The starting design is a 92-residue minibinder against an ANK_REP_REGION domain-containing protein from Enterobius vermicularis.

Target sequence: MDFPYIKQLCELSKKGDLESIRRLLDKHRKDFDEGQIKEAMERALFVASEFGHLEIVQFFVNYGVNVTIRDGDGVNN

Starting binder sequence: SITFRAKDKKVSFNGLRGFIRLVEEVLKNQPLSEKDKKELESILKRVKDIEKRFLEENPDFNADEYMYLPEEEQEKAIRLLFRFFEVLKRLN

A model of the two together, with the target as the first chain:
Amino acid sequence: MDFPYIKQLCELSKKGDLESIRRLLDKHRKDFDEGQIKEAMERALFVASEFGHLEIVQFFVNYGVNVTIRDGDGVNN
Amino acid sequence: SITFRAKDKKVSFNGLRGFIRLVEEVLKNQPLSEKDKKELESILKRVKDIEKRFLEENPDFNADEYMYLPEEEQEKAIRLLFRFFEVLKRLN
């Protein structure tokens, strides 16, 4: 659990509450490094995708959670 | 940027249907280049093929049930989702 508010972020993503997501991230942005925040947003992005909230998906993608799938998932593949 | 590994993500049938709704919403409501429109139509067709196979193999599936896709289908869905994210990047 790198970002302690990941459960709250995911719940807001499930509800489709983008404004509360913005406020949560703004409130804690300077308290946590960018990698911790983006990792939490990665999990929340999949939750938003599962529940079909395009504006939240777009928000996370624009924020910089948009990573390229690569064959870097290990030599065992 | 953050690197995803496709095999590390779990995809439920419910998530697959959420993904379908996202692609359909973009196709319906966003101004798209011809290239991006064709890409999204290709993605949508392939995600709907996954949905079709799941329903054929699970004819008694209840919409209130939560089931994971088979692992091979999960990997396909994840790769399609990332192709969708690449399109979303271009909309800005």
């Amino acid at each position: 659990m790198d970002f302690p508010y990941i459960k709250q972020l995911c719940e807001l993503s499930k509800k489709g509450d983008l404004e509360s997501i913005r406020r949560l991230l703004d409130k804690h942005r300077k308290d946590f490094d960018e990698g911790q925040i983006k990792e939490a947003m990665e999990r929340a992005l999949f939750v938003a995708s599962e529940f079909g909230h395009l504006e939240i998906v777009q928000f996370f993608v624009n924020y910089g959670v948009n990573v390229t799938i690569r064959d870097g998932d290990g030599v065992n593949n | 940027s953050i690197t995803f590994r496709a095999k590390d993500k779990k995809v439920s049938f419910n998530g697959l249907r959420g993904f379908i709704r996202l692609v359909e919403e973009v196709l319906k409501n966003q101004p798209l280049s011809e290239k991006d429109k064709k890409e999204l139509e290709s993605i949508l067709k392939r995600v709907k093929d996954i949905e079709k196979r799941f329903l054929e193999e699970n004819p008694d599936f209840n919409a209130d049930e939560y089931m994971y896709l088979p692992e091979e289908e999960q990997e396909k869905a994840i790769r399609l989702l990332f192709r969708f994210f690449e399109v979303l990047k271009r909309l800005n």

The binder lays helices 1 and 3 against a largely hydrophobic surface. Its Leu22, Glu25 and Val26 gather around target Leu54, while its Leu81, Phe85 and Leu88 cover target Leu45, Phe46, Val57 and Val61. Its N-terminal loop reaches toward target Glu42 and Asn77. Every structure here, and every gain, loss or tie, is computed rather than measured.

## Trial 1

Problem: What does R21M/V26L/Y66E/F82L do to the starting design?

Solution: The variant is inferior by the score. It has no reliable placement on the target, so new contacts cannot be read. Binder Val26 and Phe82 originally rest against target Leu54 and Ile69, while the other two positions are peripheral. No single mutation can be blamed.

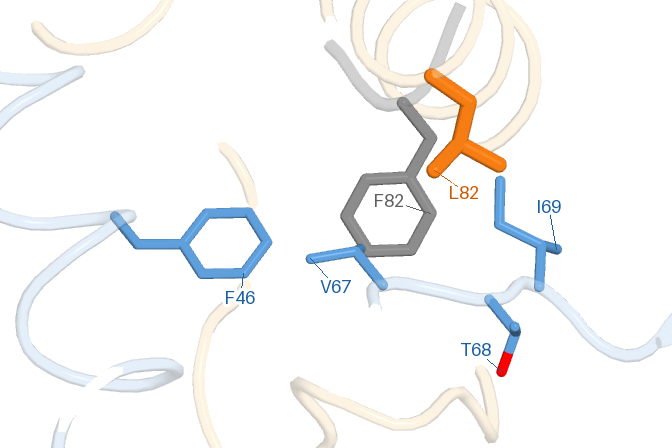
F82L near target Phe46 and Ile69, with the old side chain gray, the new one orange and target residues blue. In every panel, a dashed line is a polar contact in that particular model; a bond that most other predictions lack is treated as absent in the text.

## Trial 2

Problem: How does I2G/F4I/L81Y/L88F fare?

Solution: It is predicted to bind far more weakly, and its pose is uncertain. All four original side chains meet the target, including binder Leu88 against target Leu54, Gln58 and Val61. A rigid ring may fit poorly there, but that mutation is not isolated.

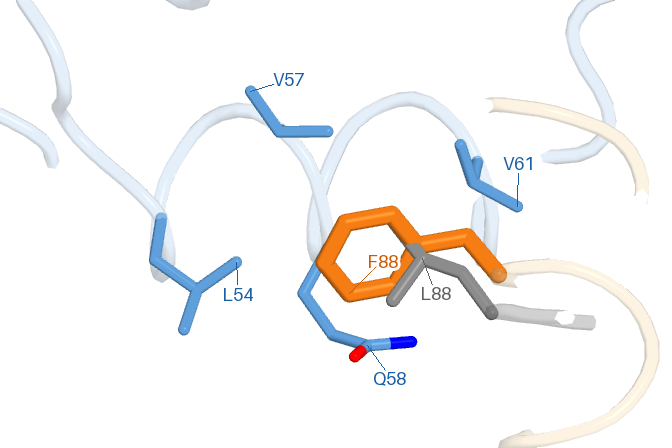
L88F beside target Leu54, Val57, Gln58 and Val61.

## Trial 3

Problem: What follows from T3V/R21F/L81V/F82W?

Solution: The design is far inferior by the score, with no dependable pose. Shortening binder Leu81, which meets target Phe46, while enlarging neighboring Phe82 could disturb the seating of helix 3.

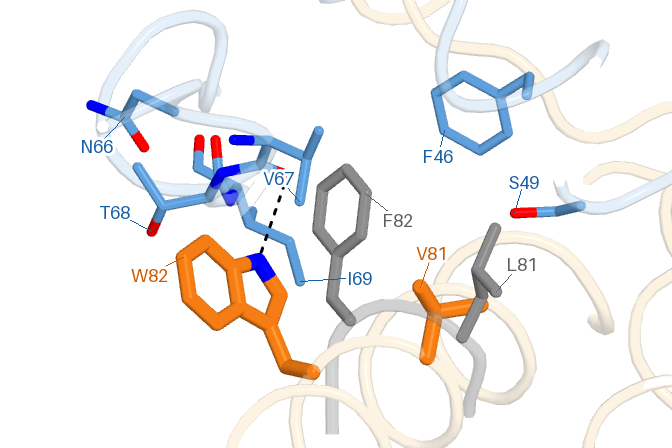
F82W and L81V near target Phe46, Ser49 and Ile69.

## Trial 4

Problem: How does the binder respond to F4Y/K7D/F19L/F84E?

Solution: Predicted binding is far weaker, and the model cannot settle on an arrangement. The mutations alter loop residues that meet target Glu42, Val67 and Asn77, and put a charge at binder position 84, near hydrophobic target Leu54. Either change might contribute.

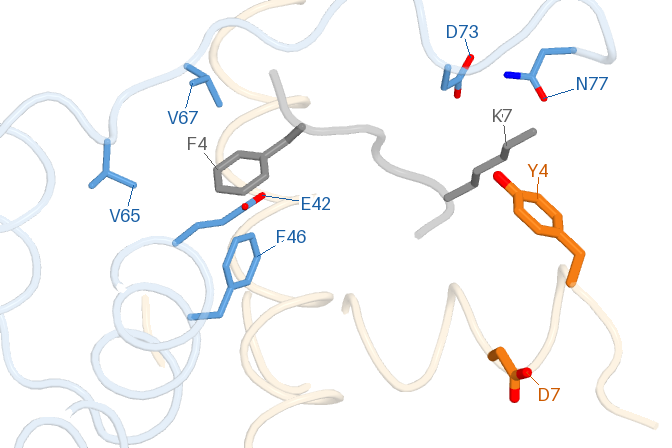
F4Y and K7D, with the variant laid onto the earlier pose, near target Glu42, Val67 and Asn77.

## Trial 5

Problem: What is the effect of F4V/I78Y?

Solution: The pair is inferior by the score. Binder Tyr78 gains firmer contact with target Phe46, but Val4 only grazes target Thr68, giving up the phenylalanine's contacts with Glu42 and Val67. The loss may outweigh the gain.

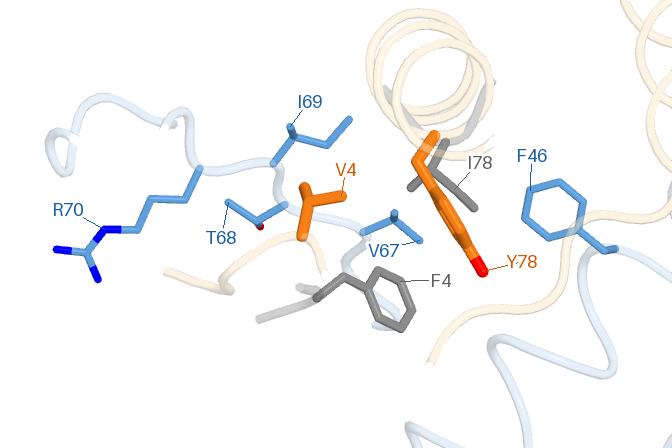
F4V and I78Y, with the old binder laid onto the new pose, near target Phe46, Val67 and Thr68.

## Trial 6

Problem: What does F85Y do in helix 3?

Solution: It is predicted to bind more tightly and becomes the incumbent. The ring keeps its contacts with target Leu45 and Val57, adds Val61 and Val67, and gains a hydrogen bond to Ser49. Tyrosine seems to suit a hydrophobic site that offers a polar partner for its hydroxyl.

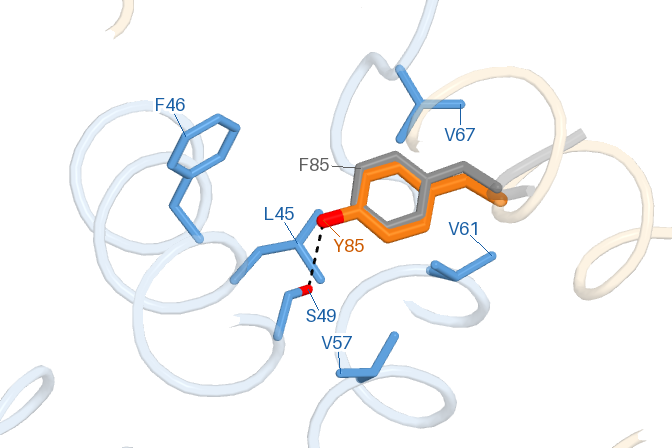
F85Y among target Leu45, Ser49, Val57, Val61 and Val67.

## Trial 7

Problem: How does F4Y/Y85V compare with the incumbent?

Solution: It is far inferior by the score and lacks a credible pose. Valine can supply neither the reach of binder Tyr85 nor its hydrogen bond to target Ser49. That is a plausible cause, although binder Phe4, beside target Glu42, changes too.

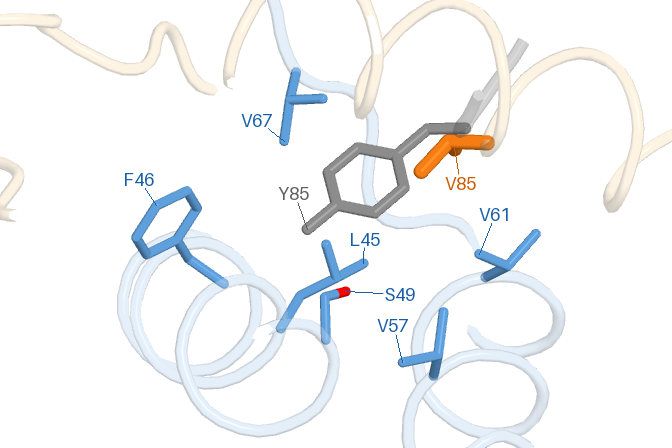
Y85V among target Leu45, Ser49, Val57 and Val61.

## Trial 8

Problem: What happens with L88A in helix 3?

Solution: The binder is predicted to bind more weakly. Leucine lies against target Leu54, Gln58 and Val61, with a backbone hydrogen bond to Gln58, whereas alanine only skims the surface. Binder Leu22 and Glu25 also lose contact with target His53 and Leu54, respectively, suggesting that leucine's bulk helps seat both helices.

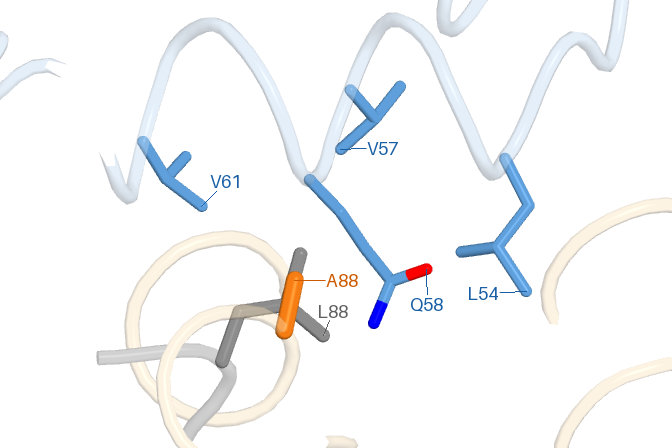
L88A facing target Leu54, Val57, Gln58 and Val61.

## Trial 9

Problem: What does G15F/F19L bring to helix 1?

Solution: This variant is superior by the score and is carried forward. Binder Phe15 settles against target Phe46 and Glu50, where glycine offers no side chain, while position 19 stays marginal. Binder Arg21 gains a contact, and Phe4 and Phe82 lose some. Filling the space at 15 is the likelier benefit, though the mutations come together.

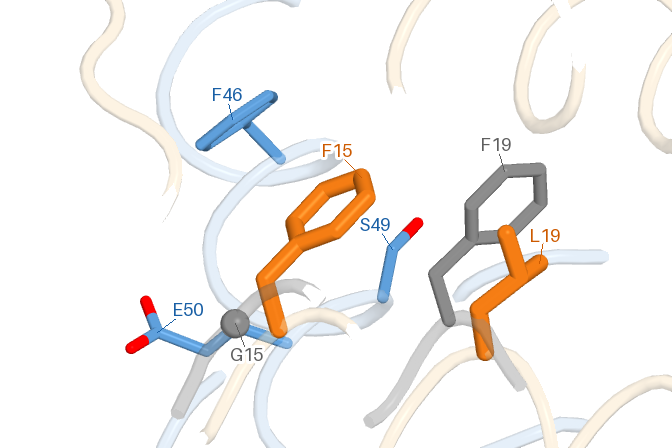
G15F and F19L near target Phe46, Ser49 and Glu50.

## Trial 10

Problem: Where does F82M/L88D leave the design?

Solution: It is predicted to bind far more weakly. Binder Met82 still meets target Ile69, but Asp88 hydrogen-bonds to target Gln58 while abandoning Leu54 and Val61. The pose shifts, and binder Phe15, Arg21 and Leu81 lose contacts. A charge on this hydrophobic patch is probably costly.

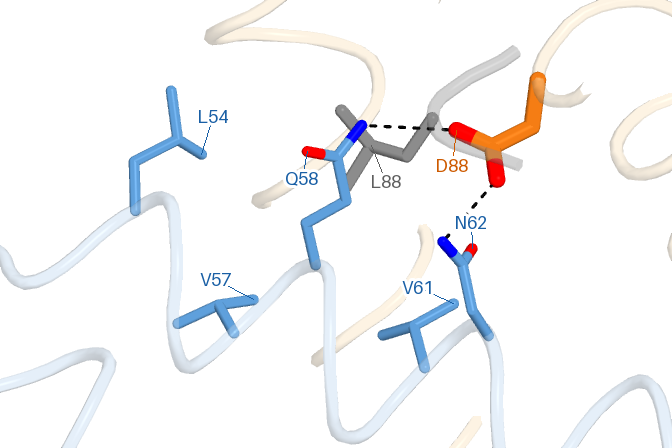
L88D near target Leu54, Gln58 and Val61.

## Trial 11

Problem: What does A6V do in the N-terminal loop?

Solution: The score is essentially unchanged, so the incumbent stays. Alanine has no steady partner, and valine merely brushes target Phe46. The pose moves and binder Phe82 leaves target Ile69, at no evident net cost.

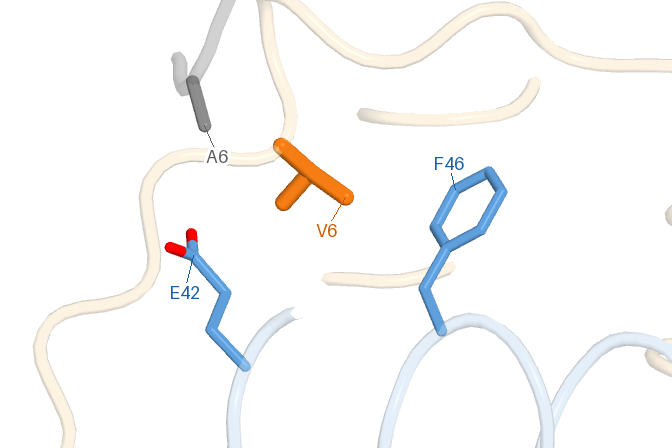
A6V, with the old binder laid onto the new pose, near target Glu42 and Phe46.

## Trial 12

Problem: How does T3V/F82M perform?

Solution: It is about level by the score and is not kept. Binder position 3 loses its faint contacts, while position 82 trades target Ile69 for Val67. Other contacts come and go. Methionine's tolerance here points to L88D as the main liability in trial 10.

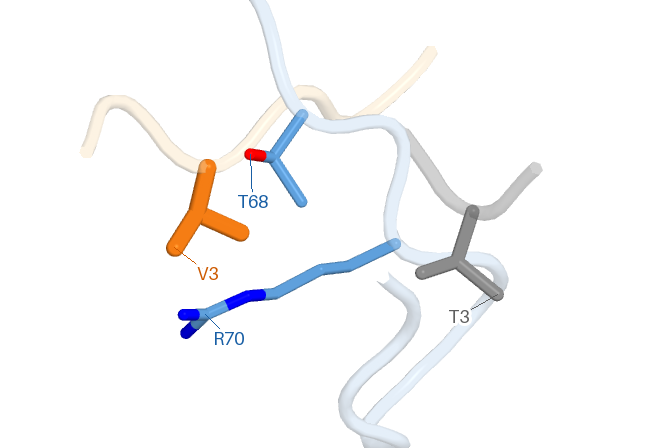
T3V, with the old binder laid onto the new pose, near target Thr68 and Arg70.

## Trial 13

Problem: What comes of K9V/L81Y?

Solution: Predicted binding is about the same, and the incumbent remains. Binder position 9 lets go of target Phe46, while Tyr81 keeps that contact and hydrogen-bonds to target Ser49. Binder Tyr85 loses its own bond to Ser49, so the tyrosines may be competing for one partner.

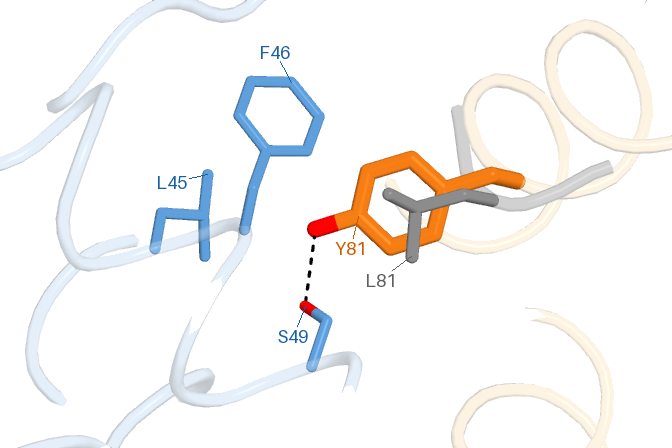
L81Y beside target Leu45, Phe46 and Ser49.

## Trial 14

Problem: How does I2M/F15L/R21K/K89G compare?

Solution: It is superior by the score and becomes the incumbent. In a shifted pose, binder Leu15 adds target Ser49 to Phe46 and Glu50, Lys21 stays against Gly52, and Leu88 gains Val57. Binder Met2 loses target Ile69, and Gly89 largely withdraws from the target. The helices may sit better, but no mutation can take sole credit.

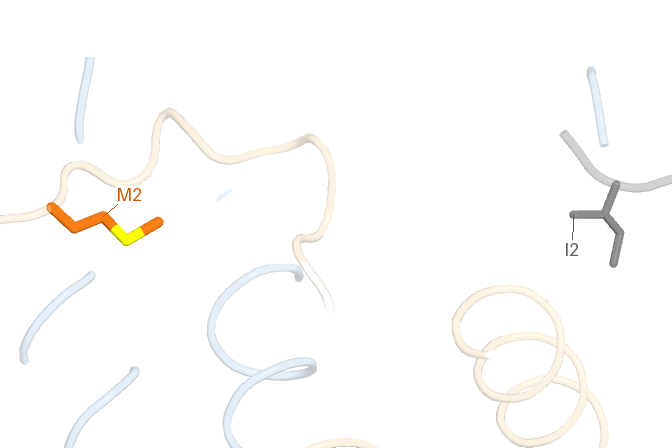
I2M, with the old binder laid onto the new pose and no target residue close enough to draw.

## Trial 15

Problem: What does the charge reversal R5D do?

Solution: The score hardly moves, and the mutation is not adopted. Neither side chain has a steady target partner. The pose shifts and binder contacts around target Glu50 rearrange, with no clear net effect.

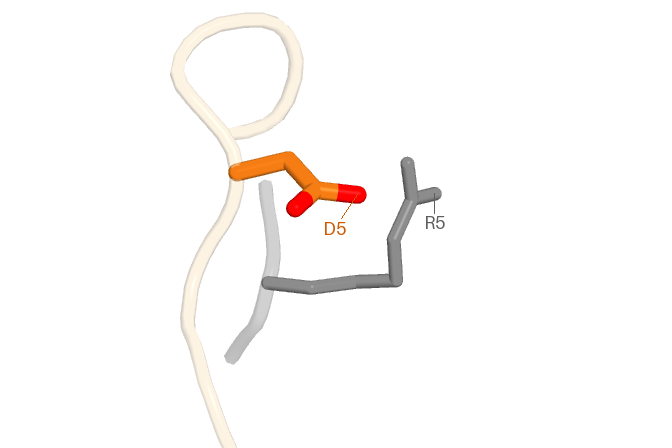
R5D, with no target residue close enough to draw.

## Trial 16

Problem: What is the effect of Q30I in the loop after helix 1?

Solution: Predicted binding is roughly unchanged, so the incumbent stands. Glutamine makes no steady contact, and isoleucine only grazes target Leu54, apparently too lightly to matter.

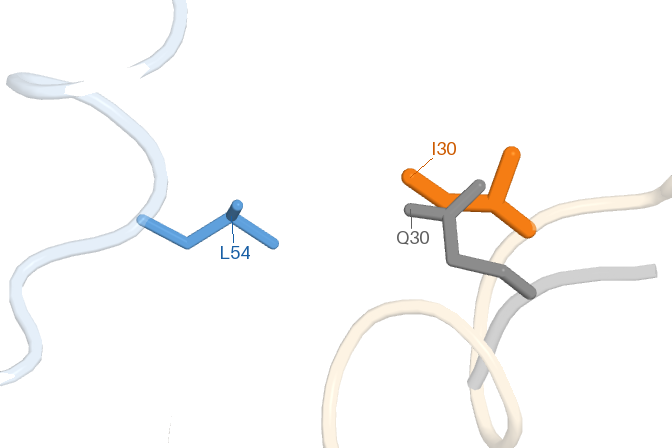
Q30I near target Leu54.

## The final design

The best design comes from trial 14 and carries I2M/G15L/F19L/R21K/F85Y/K89G. It is far superior to the start by the score, and its interface is predicted with confidence.

Final binder sequence: SMTFRAKDKKVSFNLLRGLIKLVEEVLKNQPLSEKDKKELESILKRVKDIEKRFLEENPDFNADEYMYLPEEEQEKAIRLLFRFYEVLGRLN

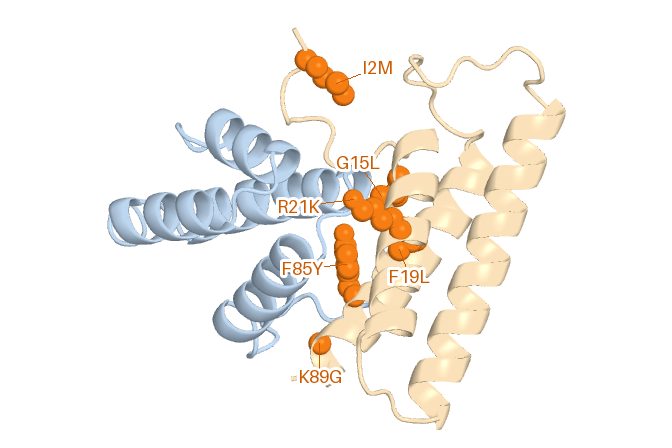
The final complex, with the target pale blue, the binder pale orange and side chains that differ from the start as orange spheres.

The predictions favor hydrophobic coverage of target Leu45, Phe46, Leu54, Val57 and Val61. The best-supported binder choices are tyrosine at 85, whose hydroxyl reaches target Ser49, and leucine at 88. Nonpolar side chains at 15 and 81 cover target Phe46, while Leu22 and Val26 meet Leu54. Around this core, binder Ser12 and Tyr66 hydrogen-bond to target Glu50, and Asn92 to target Asn62, though none is tested alone.

The predictions disfavor a small or acidic residue at binder position 88 and, less directly, losing the ring at 85. A second hydroxyl aimed at target Ser49 shows no net benefit, nor do the mutations tried at loop positions 5, 6 and 30.